# Reading side-chain substitutions at a nanobody interface

The target is an antibiotic biosynthesis monooxygenase from Bacillales.

Target sequence: MESIVITAILKPKENMADQLLTELNKVLEASRAEAGCLNYVLHQSIEDDTFVLHETWKDKGALESHVASQHYQEYRANTADLVARREVFKLKTV

Starting nanobody, numbered sequentially along the chain: QVQLVESGGGLVQAGDSLRLSCAASGRTDDVLASGWFRQALGKEREFVAVIIWSTGDAYYTDSVKGRFTISRDNAKNTVYLQMNSLKPEDTAVYYCARDQFVSSPSGRVPKLRYYWGQGTQVTVSS

Folding the sequences together gives this model.
């Protein structure tokens, strides 16, 4: 079973960084509790308000269970108007 | 690159049924999940239902369990929401959502993209 590595880069809208951080902390706690979550780490850029999530999921099924979860779906809805730019990469280790 | 178009909304009475459709156009391969959210006047957008594309497994918010059914048709790139036993509390704009991986122009690293439809109004009168 191949693990799935996700990096998400989120640039908040002007003046929305604190609200975005609040939503990110909620989803972070719930995501780390999922049985298929191997790693879920949040960073913020030293130089601006950009946030970076690093996620590792056990396999494709674990990522799918994460996406199906209420905490993920609420996070997706609650951050829709807080984020100016979102890039999410599915990665392999090289 | 992907556009989502909702249809099937309208004005109905409490107890009635409606079926919403969301058709995806553009590049539609490698879908992770699709779902429905709703936003009532003066409220935040809330999760309603999601379907995992590969398995067809469906998940619902508690207030709609047993009344709403999400389904998908792979051939038509369409997701549906069958809404039974509608209540005035279900009145909202319903938005289709899709999470899918799309290859970059380089074609090497797929990126997860989040798409929203424009919304379709559902109004349930008592």
């Amino acid at each position: 079973m191949e693990s799935i590595v996700i990096t998400a880069i989120l640039k908040p809208k002007e003046n929305m960084a604190d609200q975005l951080l609040t939503e990110l902390n909620k989803v972070l706690e719930a995501s780390r509790a999922e049985a298929g979550c191997l790693n879920y780490v949040l960073h913020q850029s030293i130089e601006d308000d950009t946030f970076v999530l690093h996620e590792t999921w056990k396999d494709k099924g674990a990522l799918e269970s994460h996406v199906a979860s209420q905490h993920y779906q609420e996070y997706r809805a609650n951050t829709a108007d807080l984020v100016a730019r979102r890039e999410v990469f599915k990665l392999k280790t090289v | 690159q992907v556009q989502l178009v909702e249809s099937g909304g309208g004005l109905v009475q409490a107890g009635d049924s409606l079926r919403l459709s969301c058709a995806a156009s553009g590049r539609t391969d490698d879908v992770l999940a699709s779902g429905w959210f709703r936003q009532a006047l003066g409220k935040e957008r809330e999760f309603v239902a999601v379907i995992i594309w590969s398995t067809g497994d469906a998940y619902y918010t508690d207030s709609v369990k047993g009344r709403f059914t999400i389904s998908r048709d792979n051939a038509k790139n369409t997701v549906y929401l069958q809404m039974n036993s509608l209540k005035p509390e279900d009145t909202a704009v319903y938005y289709c959502a899709r999470d899918q991986f799309v290859s970059s122009p380089s074609g090497r690293v797929p990126k997860l993209r989040y798409y929203w439809g424009q919304g379709t109004q559902v109004t349930v009168s008592s």

All structures and binding outcomes here are computational predictions, and none has been measured.

## 1. F101I

Binder F101, in CDR3, packs against K90 on a target strand. Replacing it with isoleucine is computed to be favorable, and this variant becomes the current lead.

I101 makes no steady target contact, and the nanobody shifts. Binder F37, F47 and T55 gain contacts with target E74, Q70 and E64, respectively, while binder L32, S54 and R98 lose theirs with target V67, E64 and R76. The benefit may come from this repositioning, since the new side chain offers no direct explanation.

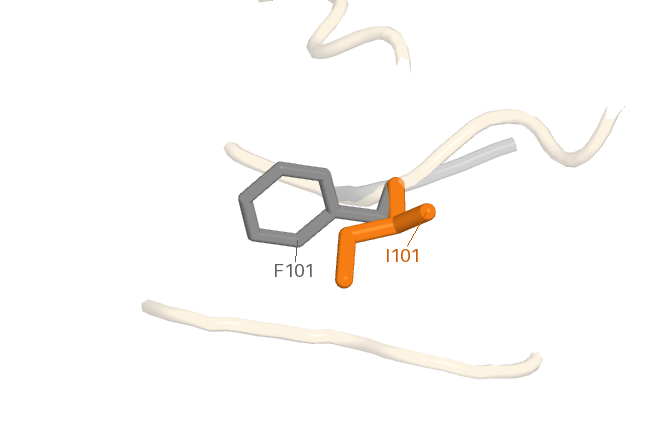
F101I with the old binder laid onto the new pose, old side chain gray and new orange; target residues, blue in other close-ups, are too distant to be drawn. Here and below, any dashes link polar atoms that lie close in one sampled model; the text goes by what most predictions agree on, which may be fewer bonds.

## 2. D99E and Y114R

Both substitutions lie in CDR3. Binder D99 forms a salt bridge with target R76, while binder Y114 hydrogen-bonds to Q73 and packs against R76, A77 and A80 on the target's helical surface.

The pair is predicted to be severely damaging and is dropped. No reliable binding pose emerges. Placing an arginine beside target R76 could cause repulsion, but this variant cannot separate the two substitutions.

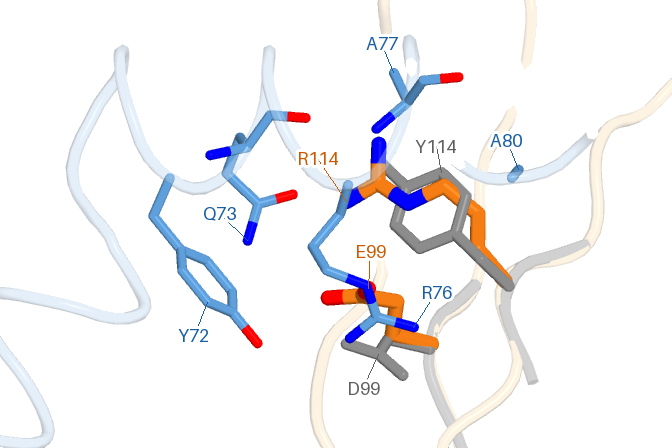
D99E and Y114R laid onto the earlier pose, with target Y72, Q73, R76, A77 and A80.

## 3. Y114V

Here binder Y114 alone changes, giving valine its place against target Q73, R76, A77 and A80. The substitution is computed to be strongly unfavorable, so tyrosine stays.

The complex cannot be modelled with confidence. Valine is short and branched, and it probably cannot cover the surface that a flat ring spans.

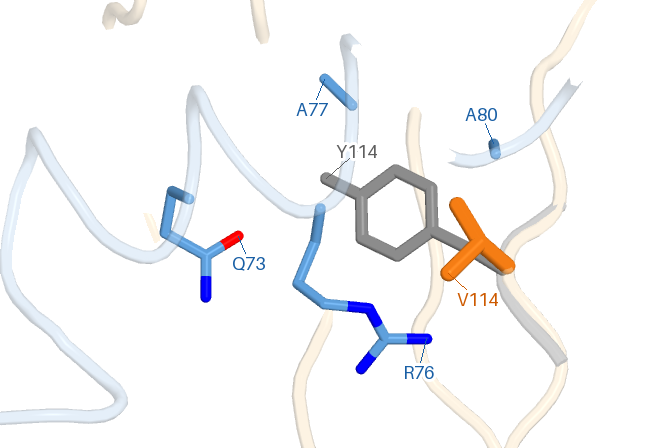
Y114V laid onto the earlier pose, with target Q73, R76, A77 and A80.

## 4. T55L

In CDR2, binder T55 hydrogen-bonds to the target's helical residue E64. Leucine at this position is predicted to be damaging, and the current lead keeps threonine.

L55 only grazes E64, and binder I52 loses its packing on that residue too. The likely cost is exchanging a hydroxyl that can partner a carboxylate for a hydrocarbon that cannot.

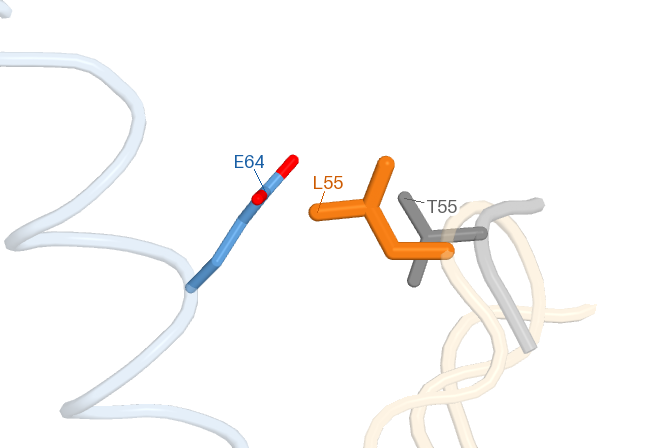
T55L beside target E64.

## 5. Y114M

Methionine replaces binder Y114, the ring that lies against target R76, A77 and A80 and hydrogen-bonds to Q73. This variant is computed to be highly unfavorable and is set aside.

Again there is no dependable pose. Methionine reaches farther than valine, so length and hydrophobicity alone seem insufficient. A rigid aromatic face may be what matters.

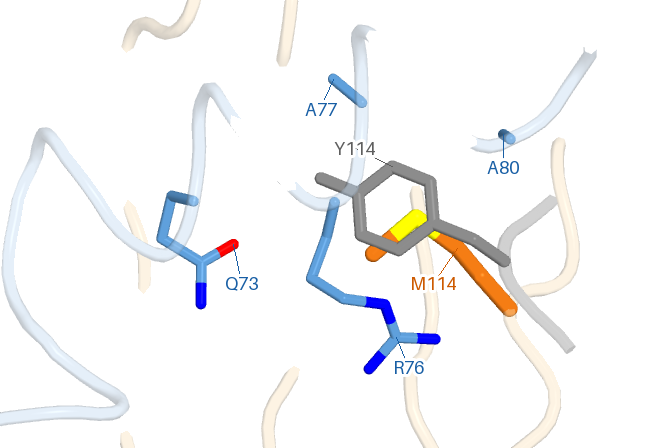
Y114M with target Q73, R76, A77 and A80.

## 6. I52R and P110D

Binder I52, in CDR2, packs against target E64 and A68. Binder P110, in CDR3, makes a backbone hydrogen bond with the target's strand residue V88. Together the substitutions are predicted to be strongly advantageous, and both enter the current lead.

The pose shifts. R52 packs against target G61, E64 and A68, forms a salt bridge with E64 and hydrogen-bonds to S65. D110 pairs its backbone with target K90, packs against it and forms a salt bridge. Unlike proline, aspartate also has a backbone NH available for strand pairing.

In CDR1, binder D30 gains a salt bridge with target K60, and binder L32 and A33 pack on target V67. The binder's F37–E74 and T55–E64 contacts with the target disappear, as does a close approach of like charges between binder D57 and target E64. Better charge matching is a plausible cause, but neither substitution can take the credit alone.

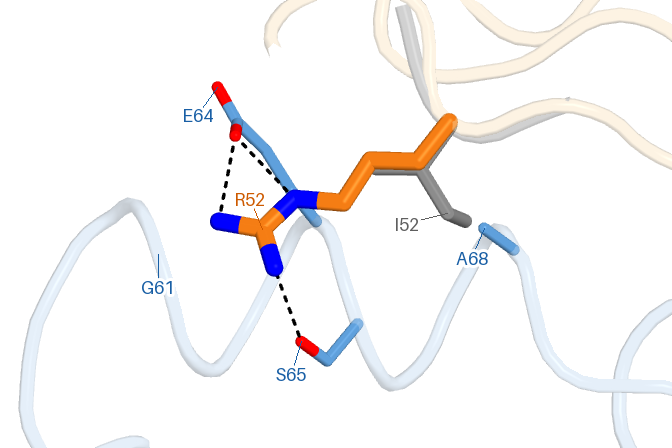
I52R with the old binder laid onto the new pose, showing target G61, E64, S65 and A68.

## 7. Y114F

In the current lead, binder Y114 hydrogen-bonds to target Q73 and packs against R76. Removing its hydroxyl is predicted to be tolerated, with essentially no change, and tyrosine is retained.

F114 loses the hydrogen bond but still packs on target R76. Considered alongside valine and methionine, this suggests that the ring contributes more than the hydroxyl.

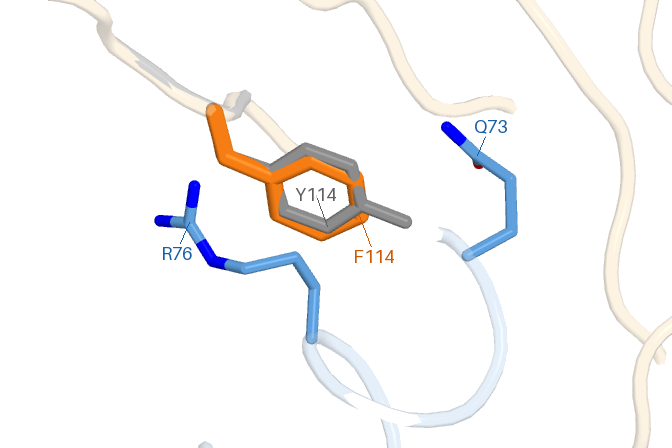
Y114F with target Q73 and R76.

## 8. I101R

Since the last shift in pose, binder I101 packs against target K90. Arginine here is computed to be very unfavorable, and isoleucine remains.

R101 finds no steady partner and the nanobody moves. Binder D30, L32 and A33 lose contacts with target K60 and V67. Gains elsewhere, including a salt bridge from binder D99 to target R76, do not compensate. A positive charge near the target's lysine may disturb the loop.

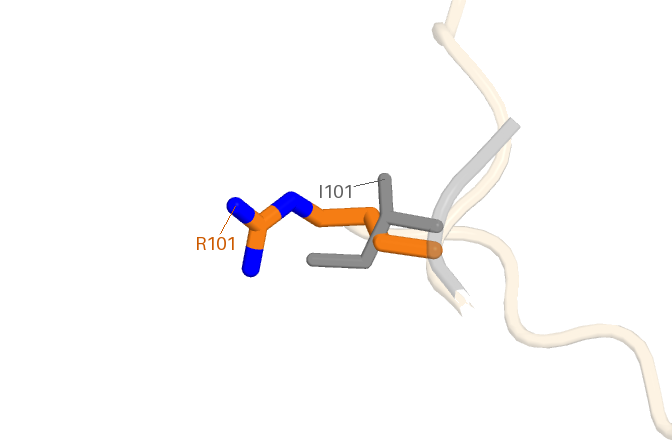
I101R with the old binder laid onto the new pose; no target residue is near enough to be drawn.

## 9. R52L and L112V

Binder R52 contacts target G61, E64, S65 and A68. In CDR3, binder L112 packs against the target's strand residues I6 and V88 and pairs with the V88 backbone. The double substitution is predicted to be very damaging and is not kept.

L52 packs on target E64 and A68 without polar bonds. V112 retains both interactions with V88 but no longer reaches I6. Binder A33 also loses target V67 and A68, and binder F47 loses Q70. Either substitution could be responsible.

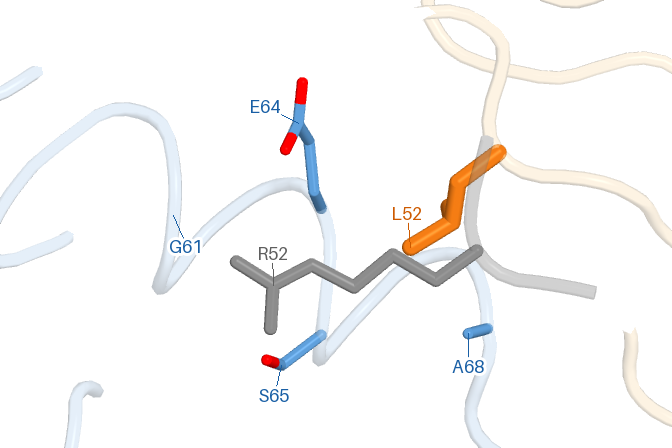
R52L in the double variant, with target G61, E64, S65 and A68.

## 10. R52L

This variant changes only binder R52, which forms a salt bridge with target E64 and a hydrogen bond with S65. Leucine is computed to be strongly unfavorable, so the current lead stands.

Packing on target E64 and A68 survives, but the polar bonds go, along with the target contacts of binder D30 and A33. R52L is therefore enough for a large predicted loss, which leaves the effect of L112V unknown. In this pose, a purely hydrophobic side chain may be poorly suited beside target E64 and S65.

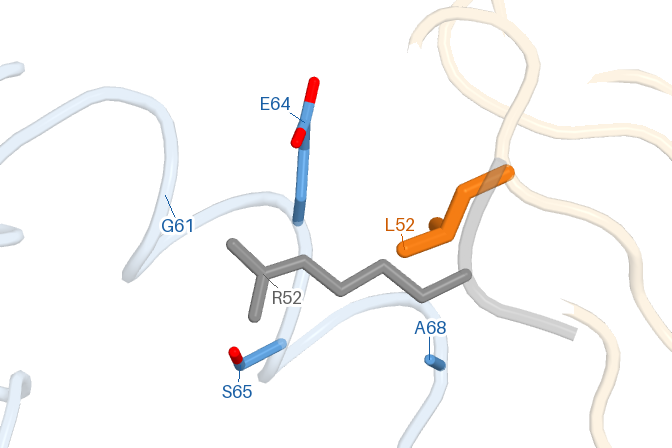
R52L alone, with target G61, E64, S65 and A68.

## 11. D99E

Binder D99 now packs against target V67 and hydrogen-bonds to Q73. Lengthening it to glutamate is predicted to be advantageous, and the variant becomes the current lead.

E99 packs on target V67 and Y72, hydrogen-bonds to Y72 and forms a salt bridge with R76. The extra methylene probably brings the carboxylate within reach of these partners. This substitution was also part of variant 2, which illustrates why a pair's outcome cannot be assigned to each member.

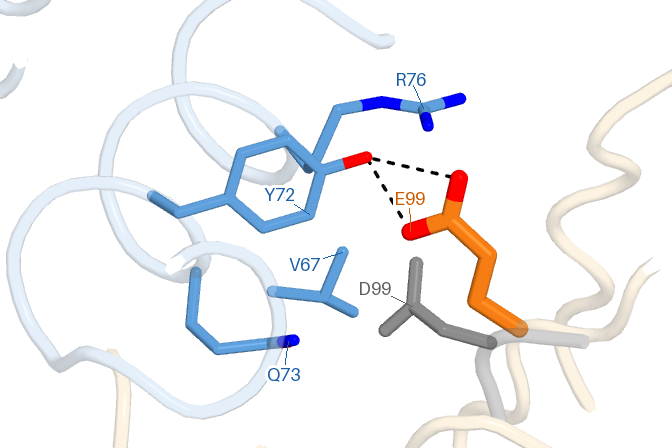
D99E with target V67, Y72, Q73 and R76.

## 12. Y114R

With E99 in place, arginine replaces binder Y114, which hydrogen-bonds to target Q73 and packs on R76. The change is computed to be unfavorable and is discarded.

R114 keeps both contacts but brings its positive charge close to target R76. Binder L112 loses target I6, although binder L32 gains L63 and E64. Repulsion and loss of the ring probably outweigh those gains.

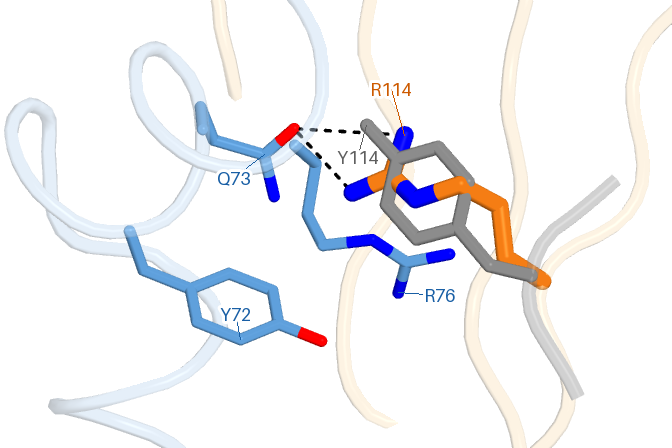
Y114R with target Y72, Q73 and R76.

## 13. D110W and Y114N

Binder D110 engages target K90 through its backbone, packing and a salt bridge, while binder Y114 contacts target Q73 and R76. Substituting both is predicted to be severely damaging, and neither change is carried forward.

W110 keeps the backbone bond and packing but loses the salt bridge. N114 packs against target R76 and hydrogen-bonds to it instead of Q73, and binder L112 loses target I6. The missing charge, the missing ring at 114, or both may explain the result.

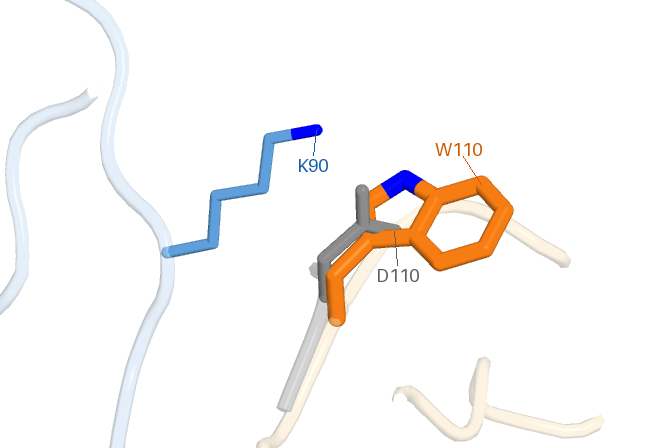
D110W in the double variant, beside target K90.

## 14. D110E

Glutamate lengthens binder D110, the salt-bridge partner of target K90. The substitution is predicted to be tolerated without a clear gain, so aspartate stays.

E110 preserves the backbone bond, the packing and the salt bridge. The flexible lysine can presumably accommodate either length of acid.

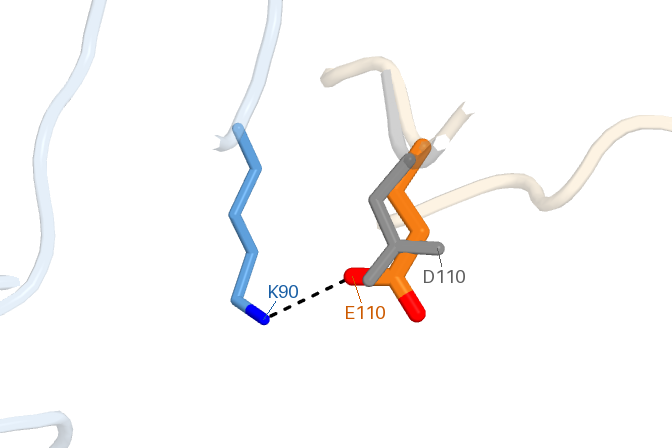
D110E beside target K90.

## 15. L112S

Binder L112 packs against target I6 and V88 and hydrogen-bonds to the V88 backbone. Serine is computed to be highly unfavorable here, and leucine is retained.

No credible pose is found. Serine could in principle make the same backbone bond, so the likely loss is the hydrophobic packing that holds this part of CDR3 against the target's strands.

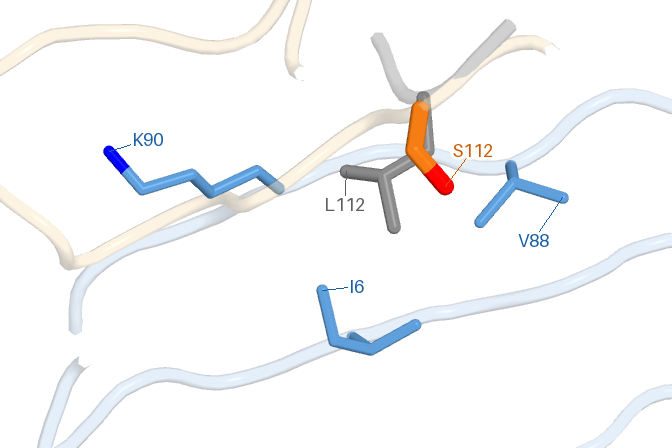
L112S laid onto the earlier pose, with target I6, V88 and K90.

## 16. R52N

Asparagine replaces binder R52, which spans target G61, E64, S65 and A68. This is predicted to be tolerated, with little overall change, and the current lead keeps arginine.

N52 packs only on target A68, so the salt bridge to E64 appears dispensable. The contacts do not explain why asparagine fares so much better than leucine. A polar side chain may simply be easier to accommodate beside this polar surface.

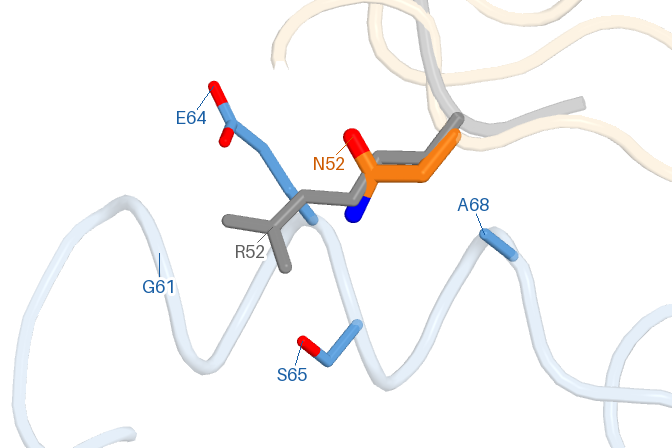
R52N with target G61, E64, S65 and A68.

## 17. R113I

Binder R113, in CDR3, has no steady target contact. Isoleucine is predicted to be tolerated and about neutral, and it is not adopted.

I113 also makes no lasting contact, although binder F47 gains packing on target E74. This side chain seems to contribute little, despite lying between two sensitive positions.

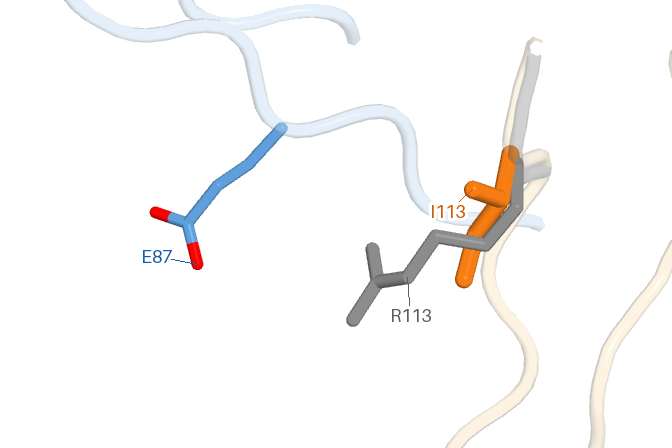
R113I near target E87.

## What this target wants from a binder

The best design is variant 11, which carries I52R, D99E, F101I and P110D. It is computed to be far more favorable than the starting nanobody, with a confidently modelled interface.

Final sequence: QVQLVESGGGLVQAGDSLRLSCAASGRTDDVLASGWFRQALGKEREFVAVIRWSTGDAYYTDSVKGRFTISRDNAKNTVYLQMNSLKPEDTAVYYCAREQIVSSPSGRVDKLRYYWGQGTQVTVSS

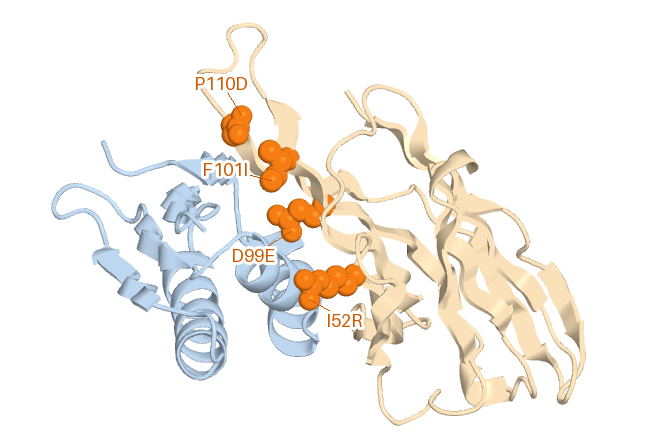
The final complex, with the target pale blue, the binder pale orange and side chains that differ from the start as orange spheres.

On the target's helical surface, the predictions favor an aromatic ring at binder position 114 against target R76, and glutamate at 99 reaching target Y72 and R76. Beside target E64 and S65, they favor a polar residue at 52, either arginine or asparagine. Binder D30, L32, A33, F37, F47, V50 and W116 also contact the helices, but were never varied.

Along the target's strands, the predictions favor leucine at binder position 112 against target I6 and V88, and isoleucine at 101 near target K90. Either acid serves at 110, pairing with target K90 through both backbone and charge, although the value of that charge was never isolated.

The predictions argue against positive charges at binder positions 101 and 114, which face basic target residues. They also disfavor valine or methionine at 114, serine at 112, and leucine at 52 or 55 beside target E64.